# A nanobody against a DUF5666 domain

The surface we are looking at today is a stretch of beta strands with the loops that adjoin them. It belongs to a DUF5666 domain-containing protein from Corallococcus llansteffanensis, and our sequence may be just one domain of that protein. All the structures and binding outcomes you will meet here were computed, not measured.

Here is the target: MPLETPDFYGTVTMAEGQGFTVRDDDGVERPFVVAPTTRILRDGKRVARAQLHEGVQVHTTYGERLGTWVATDVEIYSGTPSRDLTAAAAPAKR

And here is the starting nanobody: QVQLVETGGGLVQPGGSLRLSCTASGFDFSGAMMTWYRQAPGKQRELVAVINEEYGLINYTDSVRGRFTISRDNTKNMVYLQMNSLKPEDTAVYYCNVGISSSWGQGTQVTVSS

The predicted pose of the binder on its target:
Amino acid sequence: MPLETPDFYGTVTMAEGQGFTVRDDDGVERPFVVAPTTRILRDGKRVARAQLHEGVQVHTTYGERLGTWVATDVEIYSGTPSRDLTAAAAPAKR
Amino acid sequence: QVQLVETGGGLVQPGGSLRLSCTASGFDFSGAMMTWYRQAPGKQRELVAVINEEYGLINYTDSVRGRFTISRDNTKNMVYLQMNSLKPEDTAVYYCNVGISSSWGQGTQVTVSS
Repeated sequence: MPLETPDFYGTVTMAEGQGFTVRDDDGVERPFVVAPTTRILRDGKRVARAQLHEGVQVHTTYGERLGTWVATDVEIYSGTPSRDLTAAAAPAKR
Repeated sequence: QVQLVETGGGLVQPGGSLRLSCTASGFDFSGAMMTWYRQAPGKQRELVAVINEEYGLINYTDSVRGRFTISRDNTKNMVYLQMNSLKPEDTAVYYCNVGISSSWGQGTQVTVSS
């Protein structure tokens, strides 16, 4: 059975090279690696990596490899995300 | 258990230098993403530098670029932060961390007195 895919919501605080960092609304800041397989998305469509820059809001799905969080999907969104986690009741069906 | 111990902080004049050290244990240090953060009084903790040699990643926040250098010694399970040309704005408690851990050490105080 595959494990649940871990994720992290926040605002990008640094993005250069093969990495970016994200700070959530509790002030927790996490670094992630952008691997060649990482998809950067906006509105479900792949966009250029340059759109991943300081100040954008992202939903990062990631895996662990050797003590490193490696992003699998980074979804860029606009607007302030709701802190009411009942919005998780509308997850995309797949 | 991840354990992180920061040392090397102190009181220094503007323009001075300090070298911070971080001893890490409780995880596979080779290949791990290691970071330095800092927190000034009344401010959020901010990322200062990151290193992951497997991905060729070395990066810094803009305010320290060119003055600070992150490095690591995998044989000693240590991470370093060489801090040159220190400014009063660099005054903070400095913490190291590993990318998969939410645990924090005590940190080490750096005070740059003008």

Residues are numbered straight along each chain, without an antibody numbering scheme. A script chose the changes, and each mutant was built on and compared with the best design so far, which I will call the template. At the outset, the nanobody could not be placed reliably on the target.

## Across the binding loops

We began with two changes to the binder, Tyr55 to Val in CDR2 and Ser101 to Ile in CDR3. Neither old residue had contacts we could trust. The predicted outcome, against the template, was a loss. The mutant's position was also uncertain, and we could not tell which change was responsible.

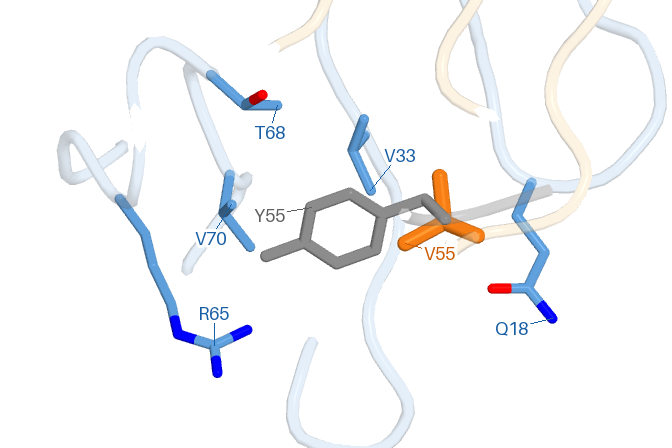
Tyr55 to Val, with the old side chain in gray, the new one in orange and target residues, including Gln18, Val33 and Val70, in blue. Only one of the repeated predictions is pictured each time, with dashes for its possible hydrogen bonds; a bond that most other predictions lack is treated as absent in the text.

Next came Tyr55 to Trp alone, again with no known partners for the tyrosine. Following this change, the binder was expected to bind less tightly. There was still no dependable placement, so contacts offered no explanation.

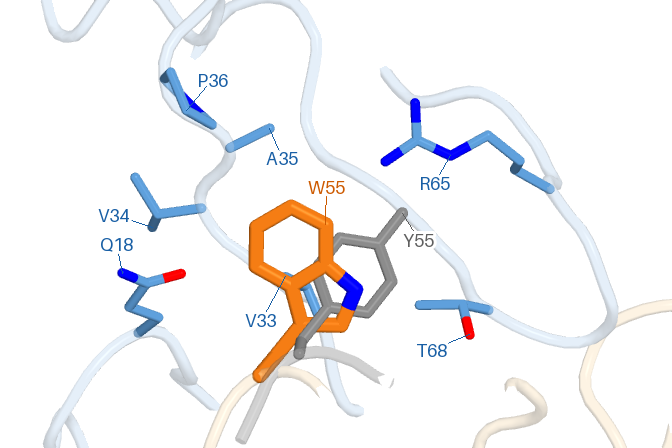
Tyr55 to Trp, near the target's Gln18, Val33 and Ala35.

In CDR1, Gly31, whose surroundings were equally uncertain, was changed to Asp. Bearing this substitution, the binder had about the same predicted strength. The aspartate rested against the target's Leu66, a greasy partner with little to offer a charge, and we kept the template.

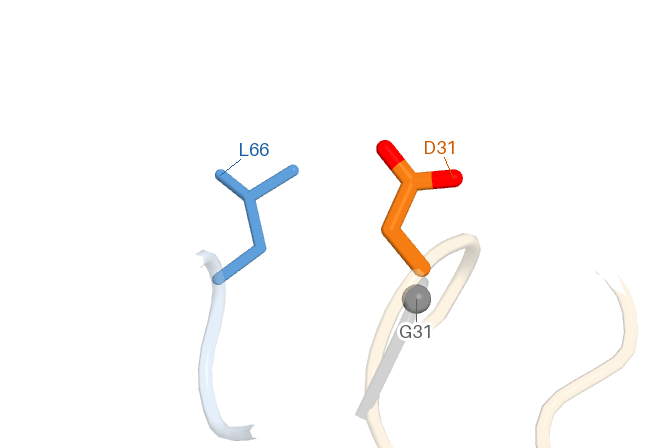
Gly31 to Asp, beside the target's Leu66.

Back in CDR2, Leu57, also without established contacts, was changed to Ile. With isoleucine in place, the target was engaged far better in the model. The binder now had a credible position, with Ile57 lying against the target's Gln18 and Gly19. The two side chains are isomers, but isoleucine branches closer to the backbone, which perhaps suited the shallow surface over a glycine. This mutant became the template.

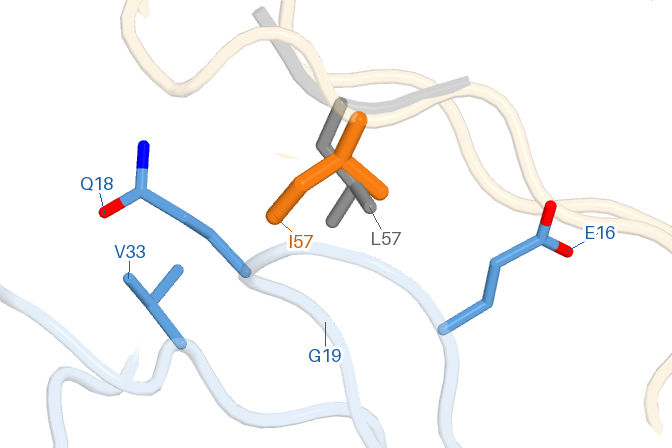
Leu57 to Ile, with the target's Glu16, Gln18, Gly19 and Val33.

## CDR2 and the surface around Gln18

In the new template, the binder's Tyr55 leaned on the target's Gln18 and Val33. What changing it to Arg produced was far weaker predicted binding. The complex could no longer be modelled with confidence. A flexible, charged chain was probably a poor substitute for a ring lying against valine.

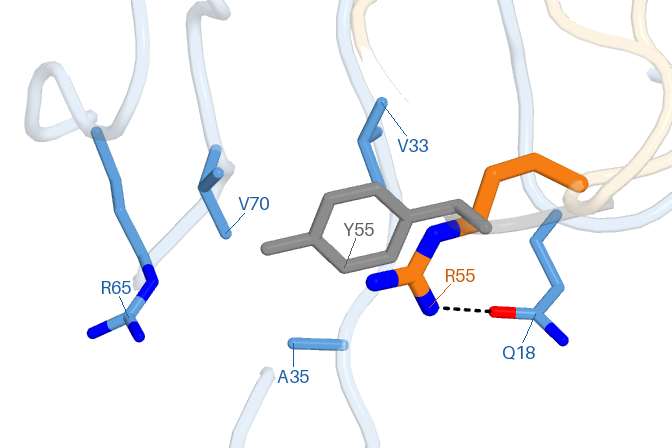
Tyr55 to Arg, with the target's Gln18, Val33 and Arg65.

The same contacts with Gln18 and Val33 were at stake in Tyr55 to Met. Carrying methionine, the binder was predicted to be far weaker than the template. Its placement again became uncertain, suggesting that a greasy side chain without the flat, rigid ring was not enough.

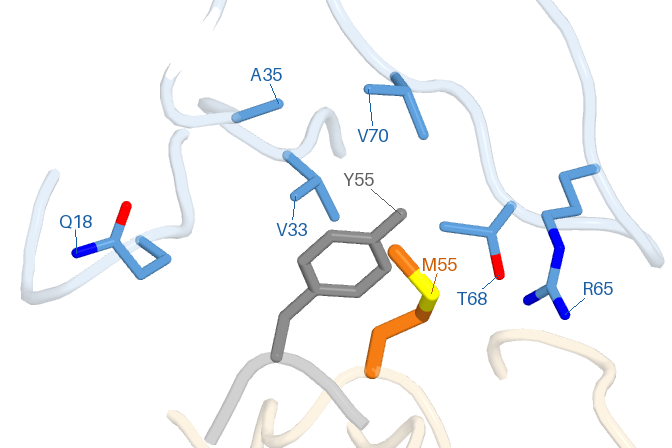
Tyr55 to Met, with the target's Gln18, Val33 and Val70.

Then the binder's Asn59 was changed to Thr. The asparagine had touched the target's Met14 and hydrogen-bonded to the backbone of Glu16. The computed outcome was a loss. Threonine kept the Met14 contact but not the hydrogen bond, most likely because its hydroxyl could not reach as far as the amide.

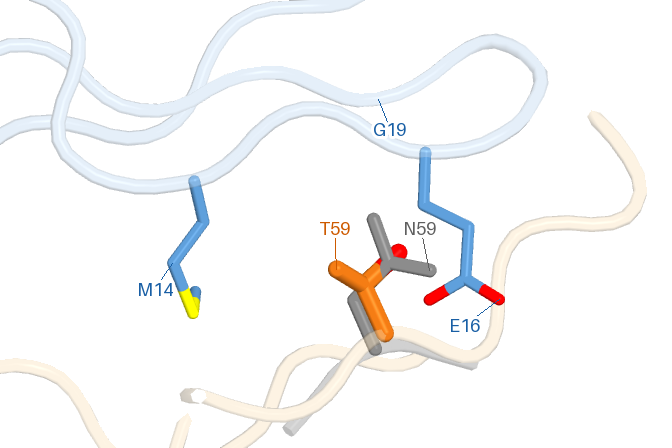
Asn59 to Thr, with the target's Met14, Glu16 and Gly19.

Tyr55 to Phe removed only the hydroxyl from the ring that met the target's Gln18 and Val33. This mutant was expected to bind less tightly. Yet phenylalanine kept those partners and added the target's Val70, while the binder's Ile57 reached Val33. The contacts did not account for the decline.

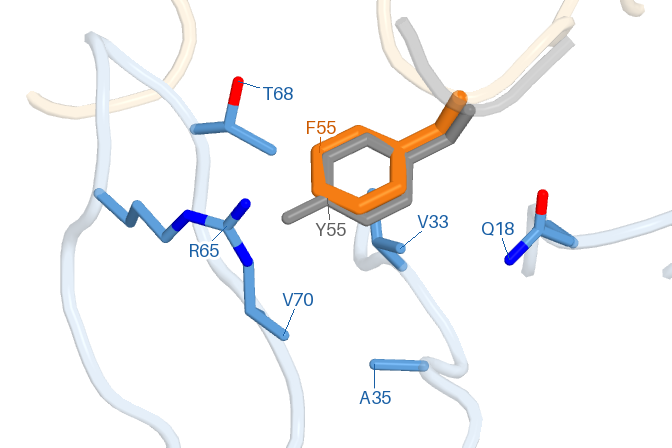
Tyr55 to Phe, with the target's Gln18, Val33 and Val70.

The next mutant paired Asp28 to Glu in CDR1 with Tyr55 to Asn. The aspartate had only grazed the target's Leu66, while the tyrosine lay on Gln18 and Val33. With both substitutions, the binder bound far less strongly in the prediction. No reliable arrangement emerged. Losing the ring was a plausible cause, although the changes were not separated.

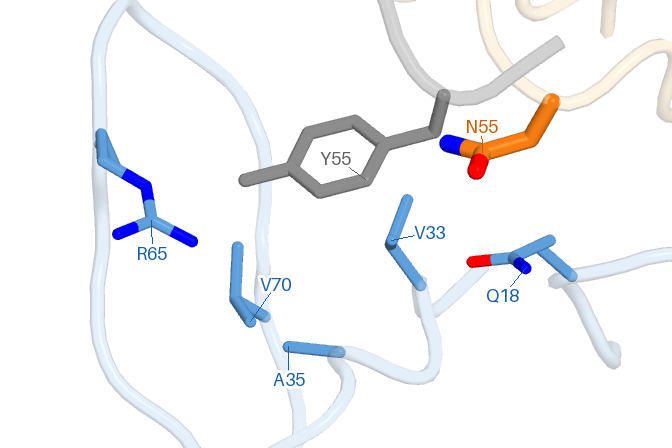
Tyr55 to Asn, with the target's Gln18, Val33 and Val70.

Asn59 to Gly removed the side chain that met the target's Met14 and the Glu16 backbone. With glycine there, the target was predicted to be engaged far worse, and the binder's position became unclear. Threonine had at least kept the Met14 contact. Glycine offered no side chain for either job and may also have loosened the backbone.

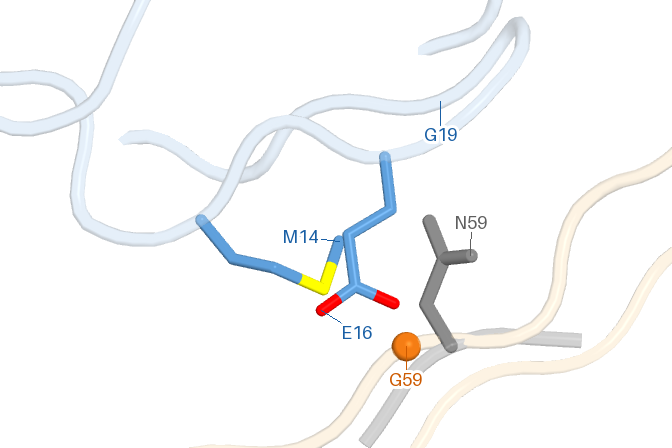
Asn59 to Gly, with the target's Met14, Glu16 and Gly19.

## CDR1 and its neighbors

The binder's Gly31, which just brushed the target's Leu66 and Thr68, was changed to Leu. What this produced was essentially unaltered predicted binding. The leucine settled against Leu66, but the binder's Asn59 lost touch with Met14, so a small gain may have been offset. The template stayed.

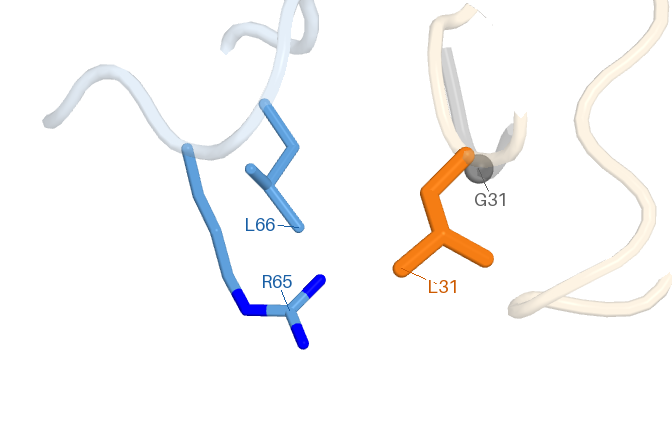
Gly31 to Leu, with the target's Arg65 and Leu66.

Ala32 to Asn and Ile57 to Asn came together. The alanine had been in faint contact with the target's Leu66, Gly67 and Thr68, and the isoleucine had covered Gln18 and Gly19. Carrying both, the binder was computed to be far weaker. It had no trustworthy placement. Given how much isoleucine had mattered, I would suspect position 57, but position 32 could have contributed.

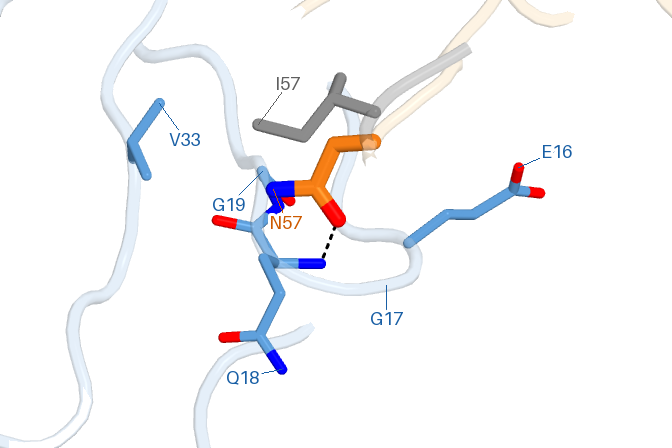
Ile57 to Asn, with the target's Gln18, Gly19 and Val33.

Now consider Met33 to Tyr. The binder's methionine lay against the target's Pro31 and Thr68, with hydrogen bonds involving the backbone to Gly67 and Thr68. The predicted outcome was a large loss, and the model could not settle on a complex. A bulky, rigid ring probably did not fit where methionine could bend, and may have pushed those hydrogen-bond partners apart.

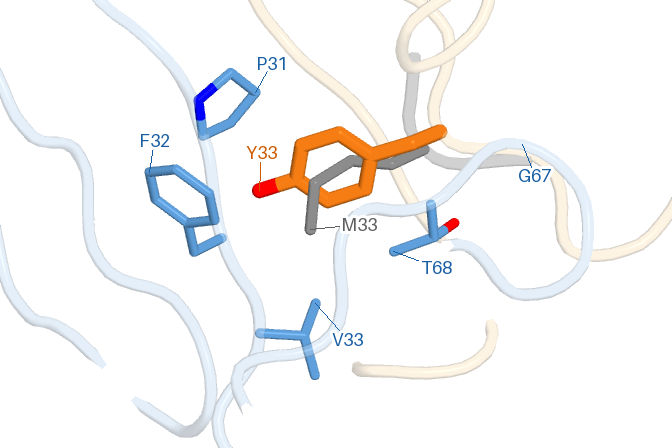
Met33 to Tyr, with the target's Pro31, Gly67 and Thr68.

Another pair followed, Thr35 to Leu and Asn59 to Phe. The binder's threonine had touched the target's Pro31, and the asparagine had held Met14 and the Glu16 backbone. After these changes, the binder was expected to bind far less tightly. Its placement was unresolved. Both changes added bulk, and phenylalanine could not supply the side-chain hydrogen bond, but neither was tested alone.

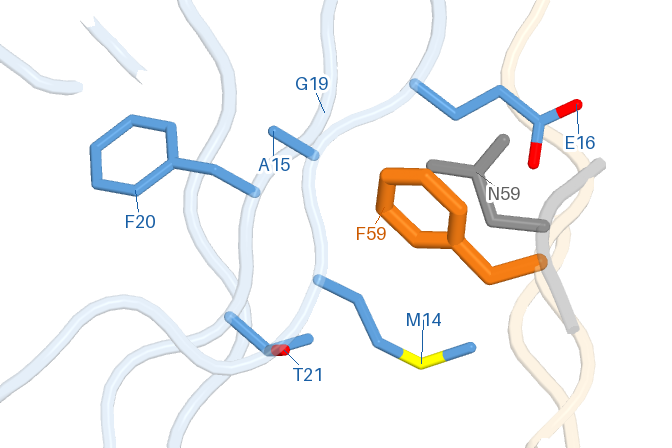
Asn59 to Phe, with the target's Met14, Glu16 and Thr21.

Gly31 to Lys returned to the light contact with the target's Leu66 and Thr68. Bearing lysine, the binder had roughly unchanged predicted strength, and the template stayed. Lysine lay on Leu66, as aspartate and leucine had. Such indifference to charge and size suggested an exposed position at the rim of the interface.

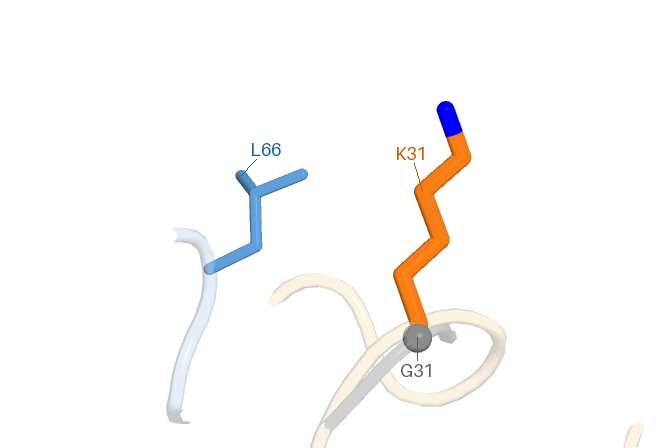
Gly31 to Lys, beside the target's Leu66.

## CDR3 and CDR2 around Thr68 and Val33

In CDR3, Gly99 was changed to Ala. The glycine had only skimmed the target's Pro31, Gly67 and Trp69. With alanine in place, the modelled engagement was better than the template's. Ala99 sat against the target's Thr68 and Trp69, while the binder's Ile100 lost those same contacts. The methyl group may have filled a small gap or steadied the loop. We carried this change forward.

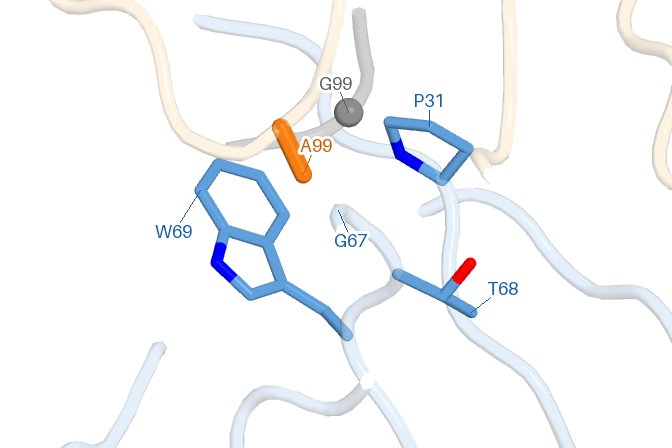
Gly99 to Ala, with the target's Pro31, Gly67, Thr68 and Trp69.

Then came Val50 to Leu in CDR2 with Ile100 to Thr in CDR3. The valine had touched the target's Pro31, and the isoleucine its Glu64 and Gly67. What the pair produced was tighter predicted binding, and this mutant became the template.

The longer Leu50 met the target's Met14. Thr100 hydrogen-bonded to Glu64 and also lay against Gly67, Thr68 and Trp69. Elsewhere, the binder's Gln44 gained a hydrogen bond to the target's Arg23, and Ala99 exchanged Trp69 for Pro31. The binder's Gly31 lost a backbone hydrogen bond to Thr68, and its Met33 lost contact with Val33. Leucine against methionine and a hydroxyl beside glutamate both made chemical sense, but neither change could be credited alone.

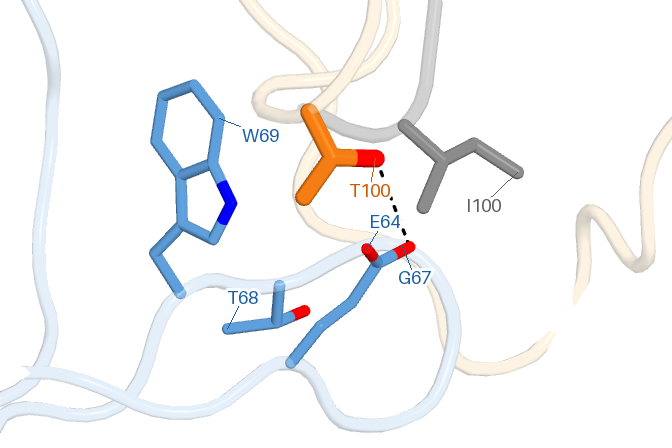
Ile100 to Thr, with the target's Glu64, Gly67, Thr68 and Trp69.

On this template we revisited Tyr55 to Trp, with the tyrosine now touching the target's Gln18, Val33 and Val70. Carrying tryptophan, the binder was predicted to be about as strong as the template. The larger ring lay on Val33 and Ala35, and the salt bridge from the binder's Glu54 to the target's Arg65 disappeared. The new contact may have balanced the losses. Since the same change had hurt the starting design, its effect apparently depended on the background. We kept tyrosine.

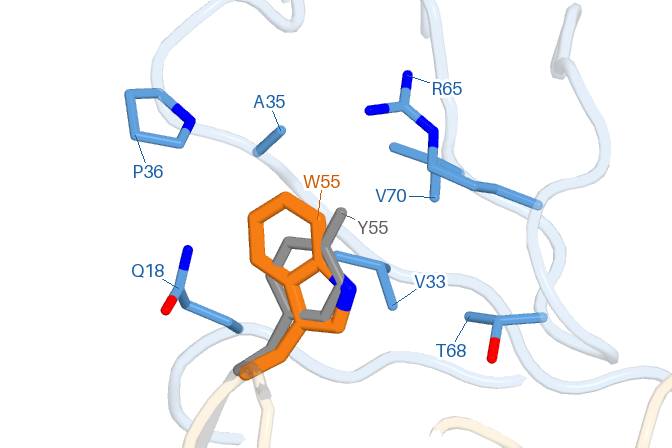
Tyr55 to Trp, with the target's Gln18, Val33, Ala35 and Arg65.

## The whole interface

The best design carried Val50 to Leu, Leu57 to Ile, Gly99 to Ala and Ile100 to Thr. It had a confidently modelled interface and was predicted to bind far better than the start.

Here is its sequence: QVQLVETGGGLVQPGGSLRLSCTASGFDFSGAMMTWYRQAPGKQRELVALINEEYGIINYTDSVRGRFTISRDNTKNMVYLQMNSLKPEDTAVYYCNVATSSSWGQGTQVTVSS

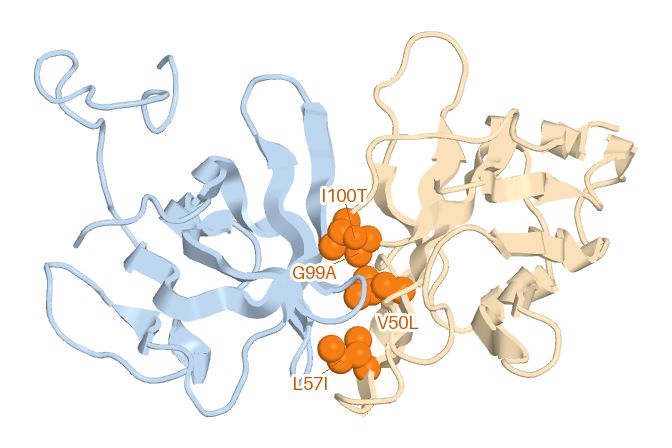
The final complex, with the target in pale blue, the binder in pale orange and the side chains that differ from the start as orange spheres.

So what does this target want? In CDR2, the predictions favored isoleucine at 57, covering the target's Gln18, Gly19 and Val33, and asparagine at 59, reaching the Glu16 backbone. They favored tyrosine at 55, with tryptophan an equal only in the final background. Around the target's Pro31 and its stretch from Glu64 to Trp69, they favored flexible methionine at binder position 33 and small alanine at 99. Polar threonine at 100 was favored together with hydrophobic leucine at 50.

Other modelled contacts went untested. The binder's framework residues Tyr37, Gln44, Arg45 and Leu47 met the strands around the target's Arg23 and Glu29, and its Asn52 hydrogen-bonded to Thr68. Salt bridges joined binder Glu54 to target Arg65 and binder Arg65 to target Glu16, while binder Asp62 sat near a like charge, target Glu54.

Binder position 31 accepted every side chain tried, with no predicted benefit. What the predictions argued against was removing the ring or its hydroxyl from Tyr55, putting a bulky ring at 33, and giving up the hydrogen bond at 59.